# A minibinder against a Ralstonia lytic transglycosylase domain

A leucine on a target helix lay within reach of both helices of the starting 70-residue binder, near a charged lysine and glutamate. The target was a lytic transglycosylase domain-containing protein from Ralstonia. All structures were modeled, and every statement about binding is a prediction rather than a measurement.

Target: MTNLTPGQKTVVEKIVLTGLQIGASTEVIEAAVNIANAESAFNSTAQNSNTSAYGLFQYINGTWSSAWQSFQNKNPGDPLATLSTSDARSNVDAQIRIMYADLEKWHSGYDDGQIALSVLCKRIRS

Starting binder: QVKFPKPIVRILDKVLKNQSYFLKAIVSEEDFREIFVSVARRFAESKGYDNVSDEEIERFYEENFEKFRQ

Predicted complex (target, then binder):
């Protein structure tokens, strides 16, 4: 176990709080925190040197654009939905909301629970 | 004995159980405590309970902290 920097603590707080506010299950919130830790060490501006992967969860360009468009279509009344694709990508709250949108697909019976979390993470990175 | 209204107790207990599920392995006890107090207060505020102080939440934590020391 290690102490977090103040910035890292703020990110963890935002992930957990957001998950609770939207009603995500404990398993989903755990997944969001673990992915952010593994992918970026809770760094919302993390940039991969070899790919377009960016932010807490390391979405690549195409995956991010598709996820953001889907979020905007499904959530037209959400204040975050007013952000452009590029502005949302650098917004910590938008990054977190997109991860939860993808995790809810993975966790729901719609995905039948047959998609392992590791497969989801590979899809958002590749 | 500390007397919180039942809705506040439910909120604090929900946050504590959620964090205890996974954060112990990731963060130090000091960080766990700080995250708990911040998240619990903000979540309670989002539910309309904006008169719950950090000191009251700290007291709740202290009364239940043995759950975090395993």

Each design made replacements in the reference, the best binder so far, and was compared with it.

## Helix 1 and the edge of helix 2

Design 1 combined p.Leu23Phe/p.Ile26Tyr/p.Glu34Ala. Binder Leu23 had rested against target Val12, Ile26 had grazed target Thr2, Val33, Asn34 and Asn37, and Glu34 had formed a salt bridge with target Lys9. The predicted call was that binding went sharply down. No reliable pose emerged, so crowding by the rings could not be separated from loss of the charge pair.

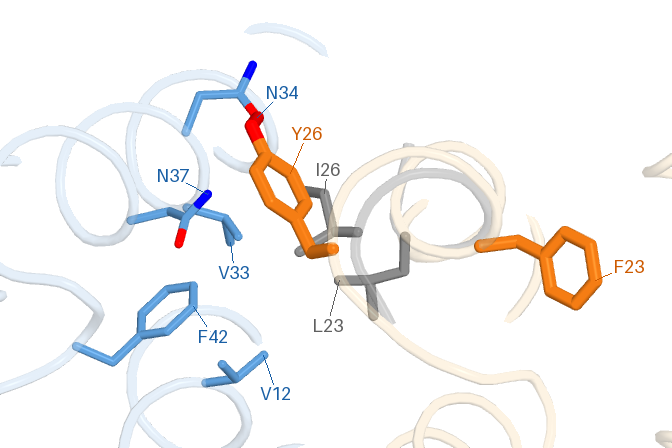
Binder p.Ile26Tyr and p.Leu23Phe near target Val12, Val33, Asn34, Asn37 and Phe42, with old side chains gray, new ones orange and target residues blue. The close-ups each come from a single predicted structure, whose polar contacts are dashed; the description keeps to bonds found in a majority of the models.

Design 2 introduced p.Val15Pro, where the valine had brushed target Leu20. Predicted binding strength seemed far lower than for the reference. The binder adopted a different pose, with no consistent target contact from the proline. Lacking a backbone amide hydrogen, proline probably disturbed helix 1.

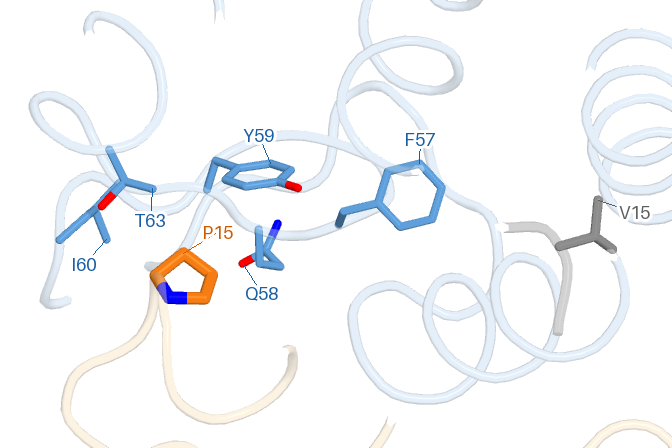
Binder p.Val15Pro with target Phe57, Gln58, Tyr59, Ile60 and Thr63, the old binder overlaid on the new pose.

Design 3 made p.Lys24Met at a position only glancing target Met1. The binder's modeled hold on the target was stronger. Methionine stayed just as peripheral, although binder Ile35 gained contact with target Lys9. The local contacts did not explain the gain. This design became the reference.

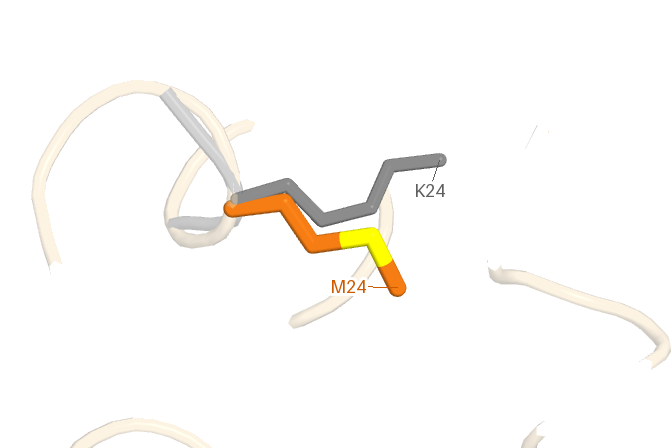
Binder p.Lys24Met, with no target residue close enough to draw.

Design 4 carried p.Leu23Phe alone, replacing the leucine against target Val12. With this replacement, predicted affinity fell steeply. The ring left Val12 and merely skimmed target Met1, while binder Asn18 took over from Tyr21 against target Thr26. The rigid ring probably fitted poorly in the leucine's space and shifted helix 1.

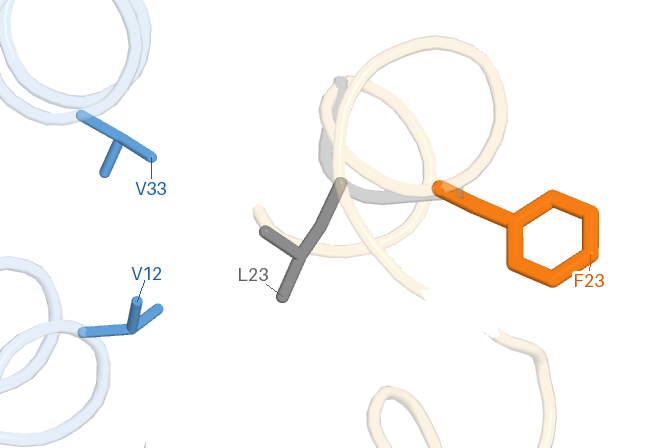
Binder p.Leu23Phe near target Val12 and Val33.

## The contact faces of both helices

Design 5 combined p.Glu34Ser/p.Ser38Gln/p.Val39Thr. Binder Glu34 had paired with target Lys9, Ser38 had hydrogen-bonded to target Glu13, and Val39 had touched target Glu13, Val16 and Leu17. Computationally, this binder bound far less favorably than the reference. Ser34 offered Lys9 only a hydrogen bond, Gln38 touched Glu13 without one, and Thr39 kept Val16 and Leu17. Weaker polar pairing and a hydroxyl against hydrophobic residues were both plausible costs.

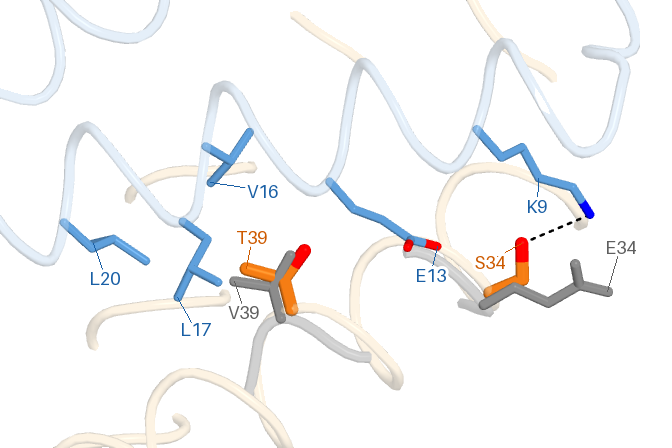
Binder p.Val39Thr and p.Glu34Ser with target Lys9, Glu13, Val16, Leu17 and Leu20.

Design 6 made p.Val15Phe, where the valine now sat against target Leu20. The prediction put binding far down. Phenylalanine reached target Val16 instead, while binder Phe22 lost target Ile29 and Leu23 lost target Val12. Together with the proline result, this suggested that position 15 needed a compact side chain compatible with a helix.

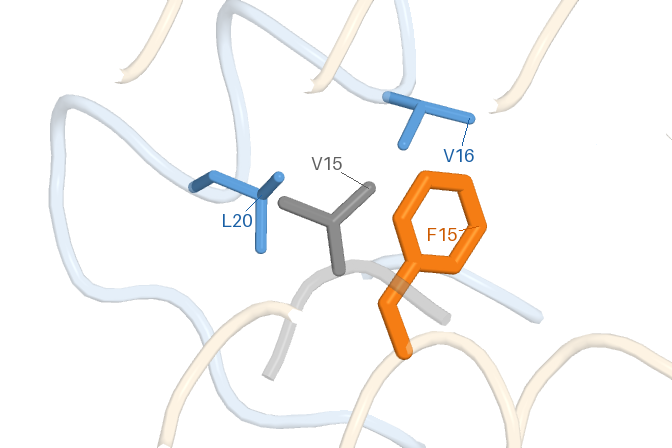
Binder p.Val15Phe beside target Val16 and Leu20.

Design 7 introduced p.Arg42Ser. The arginine had formed a salt bridge with target Glu13 and leaned on target Leu17, but also lay near the positive target Lys14. Predicted binding strength seemed about level with the reference, which was retained. Serine kept only the Leu17 contact. Relief of charge repulsion may have offset the lost bridge.

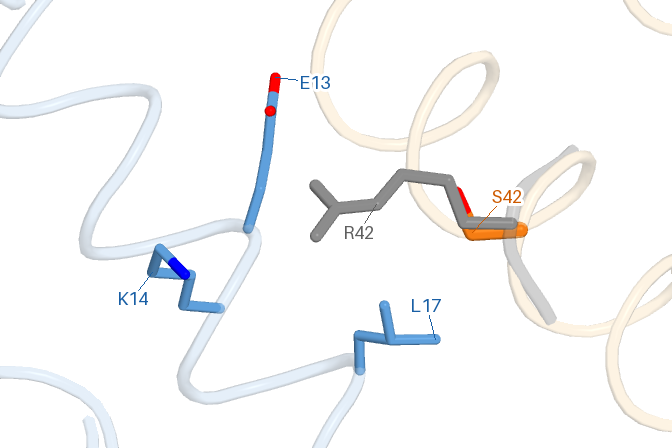
Binder p.Arg42Ser with target Glu13, Lys14 and Leu17.

Design 8 made p.Arg42Tyr, replacing the same arginine beside target Glu13, Lys14 and Leu17. The modeled hold was much weaker, and no dependable pose was found. Because serine had been tolerated, the missing salt bridge was an unlikely explanation by itself. The stiff ring may have been hard to accommodate.

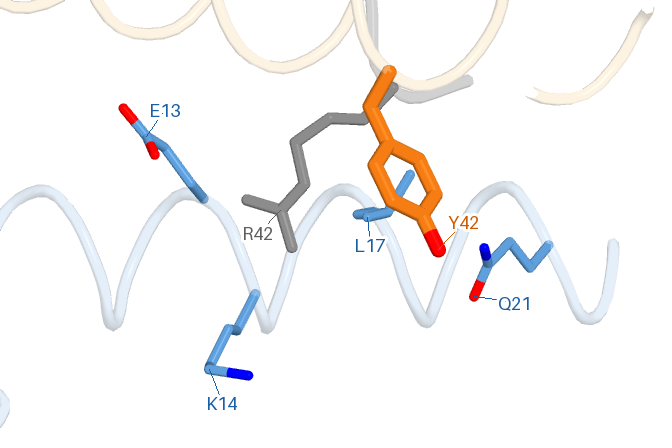
Binder p.Arg42Tyr with target Glu13, Lys14, Leu17 and Gln21.

Design 9 combined p.Glu30Gly/p.Asp31Glu/p.Val39Leu. Binder Glu30 had grazed target Asn3. Asp31 had touched target Asn3, hydrogen-bonded to the target Leu4 backbone and paired with target Lys9, while Val39 had met target Glu13, Val16 and Leu17. With these replacements, predicted affinity dropped heavily. The pose was too uncertain to read. Glycine may have loosened helix 2, or either longer side chain may have spoiled a close fit.

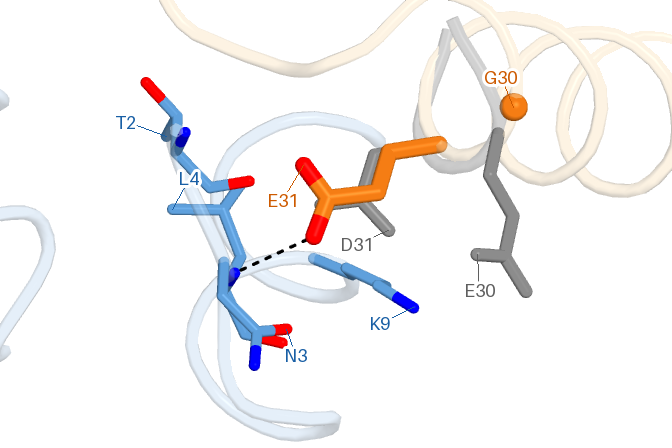
Binder p.Asp31Glu and p.Glu30Gly near target Thr2, Asn3, Leu4 and Lys9.

Design 10 combined p.Phe22Lys/p.Ala25Leu/p.Arg42Val. Binder Phe22 had covered target Ile29, Glu30 and Val33, Ala25 had brushed target Met1, and Arg42 had engaged target Glu13 and Leu17. In the calculation, this binder compared very unfavorably with the reference. Lys22 scarcely reached target Glu30, Leu25 found no lasting partner, and Val42 kept only Leu17. Lost hydrophobic cover at position 22 was a likely cost, though it was not isolated.

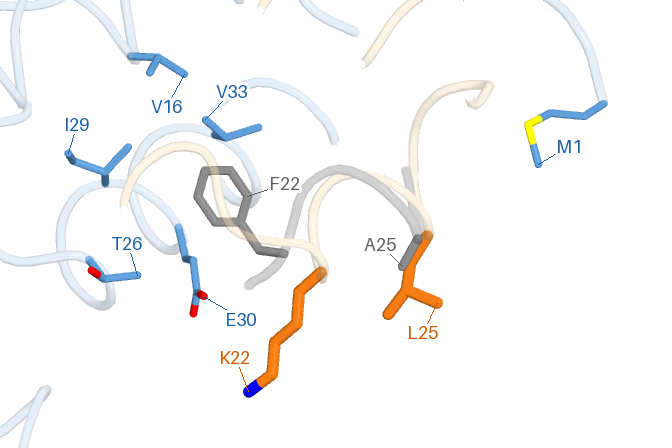
Binder p.Phe22Lys and p.Ala25Leu with target Met1, Val16, Thr26, Ile29, Glu30 and Val33.

## Helix 1 and the connecting loop

Design 11 combined p.Asn18Met/p.Tyr21Phe/p.Ser28Pro. Binder Asn18 had touched target Leu20 and hydrogen-bonded to target Thr26, Tyr21 had lain against Thr26, and Ser28 had hydrogen-bonded to target Asn3. The computed call was that binding went up. Met18 spread over target Thr26, Ile29 and Glu30, Phe21 moved onto target Glu30, Val33 and Asn34, and Pro28 nestled against target Met1, Thr2 and Asn3.

Binder Ile11 and Lys14 also reached target Leu20, with Lys14 hydrogen-bonding to the target Ala24 backbone. Binder Phe22 gave up target Ile29 and Glu30, and Leu23 left target Val12. Broader nonpolar contact probably outweighed these losses. All three replacements entered the reference.

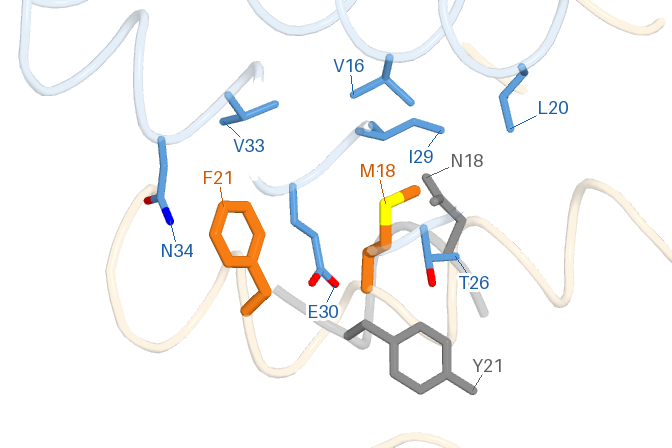
Binder p.Asn18Met and p.Tyr21Phe with target Val16, Leu20, Thr26, Ile29, Glu30, Val33 and Asn34.

Design 12 made p.Ile26Ala, where the isoleucine now fitted against target Val33, Asn37 and Phe42. Predicted binding strength seemed lower than for the reference. Alanine made no persistent contact, and binder Phe22 lost target Val16 and Val33. A methyl group was probably too short to cover this largely hydrophobic patch.

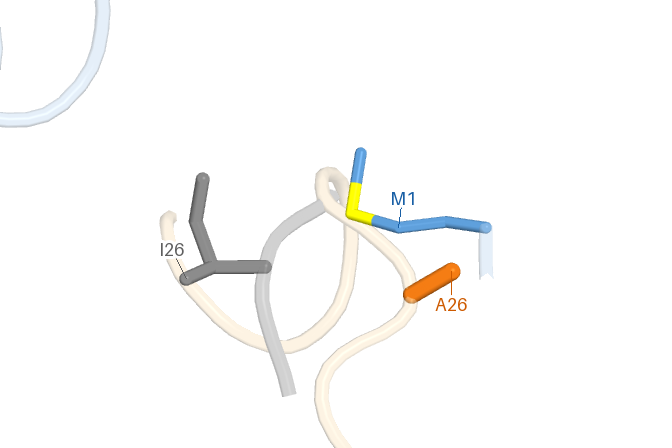
Binder p.Ile26Ala with target Met1, the old binder overlaid on the new pose.

Design 13 combined p.Lys14Thr/p.Met18Trp/p.Glu30Gln. Binder Lys14 had touched target Leu20, Ser25 and Thr26 and hydrogen-bonded to the target Ala24 backbone. Met18 had spanned target Thr26, Ile29 and Glu30, while binder Glu30 had hydrogen-bonded to target Asn3. The predicted hold was far weaker. Thr14 hardly reached Leu20, Trp18 met target Val16 and Thr26, and Gln30 had no stable partner. Binder Phe21 also lost target Val33 and Asn34. Lost hydrogen bonds and tryptophan's bulk could each have contributed.

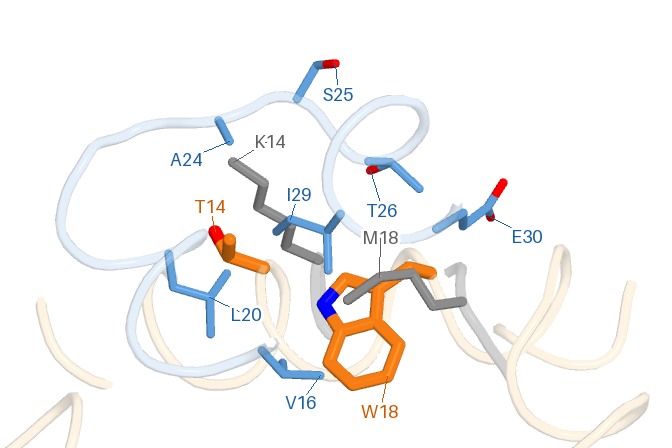
Binder p.Met18Trp and p.Lys14Thr with target Val16, Leu20, Ala24, Ser25, Thr26, Ile29 and Glu30.

Design 14 made the reversion p.Pro28Ser, removing the ring from target Met1, Thr2 and Asn3. With serine restored, predicted affinity fell. Serine hydrogen-bonded to Asn3 again, but binder Glu30 and Asp31 lost their own hydrogen bonds to it. This isolated a contribution from proline, which probably supplied contact surface and stiffened the loop to position those acids.

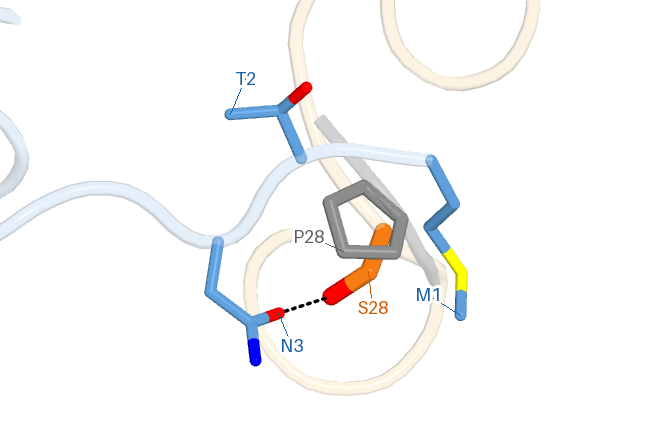
Binder p.Pro28Ser beside target Met1, Thr2 and Asn3.

Design 15 introduced p.Val27Ala, where the loop valine had touched target Leu4. Computationally, this binder bound more favorably than the reference. Alanine kept the contact and binder Asp31 also settled against Leu4, although binder Lys14 lost target Thr26 and Phe22 lost target Val16. The smaller side chain may have let the loop sit closer. This design became the reference.

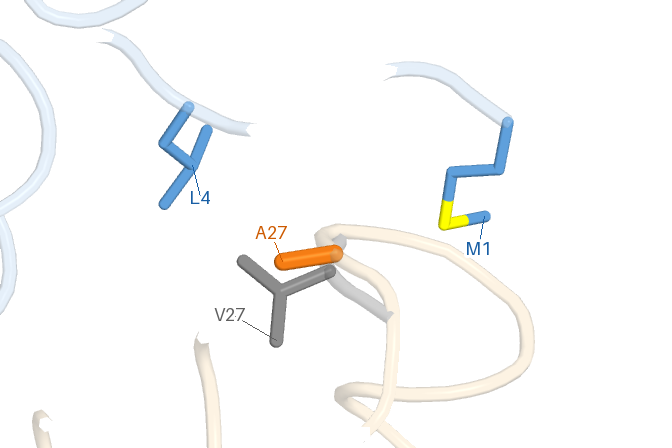
Binder p.Val27Ala near target Met1 and Leu4.

Design 16 combined p.Met18Glu/p.Phe22His/p.Glu34Asp. Binder Met18 had lain against target Ile29 and Glu30, Phe22 against target Val12, and Glu34 had paired with target Lys9. The prediction was that binding went far down. Glu18 touched target Leu20 and hydrogen-bonded to target Thr26. His22 moved to target Thr26, Ile29 and Glu30, hydrogen-bonding to the backbone of the last, and Asp34 kept the salt bridge. However, binder Ile11 lost Leu20, and Lys14 lost target Ala24 and Ser25. The new polar contacts probably failed to repay the lost hydrophobic fit.

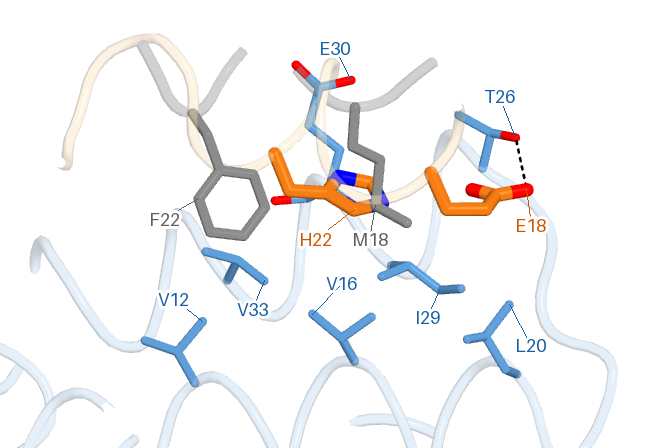
Binder p.Met18Glu and p.Phe22His with target Val12, Val16, Leu20, Thr26, Ile29, Glu30 and Val33.

## What the target wanted

Design 15 was the best overall, carrying p.Asn18Met/p.Tyr21Phe/p.Lys24Met/p.Val27Ala/p.Ser28Pro. It had a confidently modeled interface and was predicted to bind far better than the starting binder.

Final binder: QVKFPKPIVRILDKVLKMQSFFLMAIAPEEDFREIFVSVARRFAESKGYDNVSDEEIERFYEENFEKFRQ

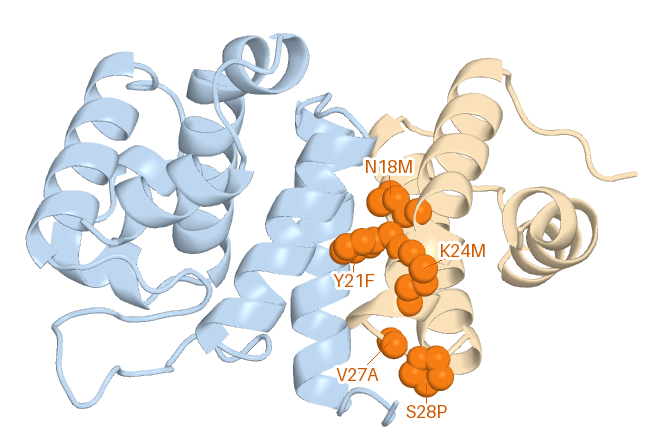
The final complex, with the target pale blue, the binder pale orange and side chains differing from the start as orange spheres.

On helix 1, the predictions favored nonpolar cover: binder Ile11 and compact Val15 at target Leu20, flexible Met18 at target Ile29, Phe21 and Ile26 around target Val33, and Phe22 at target Val12. Binder Lys14 added a backbone hydrogen bond. In the loop, they favored small Ala27 and rigid Pro28 against the target's N-terminus.

On helix 2, the favored design kept acidic Asp31 and Glu34 at target Lys9, Glu30 at target Asn3 and Ser38 at target Glu13, with hydrophobic Ile35, Val39 and Phe43 along the target helix from Val12 to Leu20. These roles rested on modeled contacts or combined replacements, whereas Arg42 alone could give way to serine with little predicted change.

The predictions argued against aromatic rings at binder positions 15, 23 and 42, proline at 15, alanine at 26 and, less certainly, polar side chains at 18 and 22.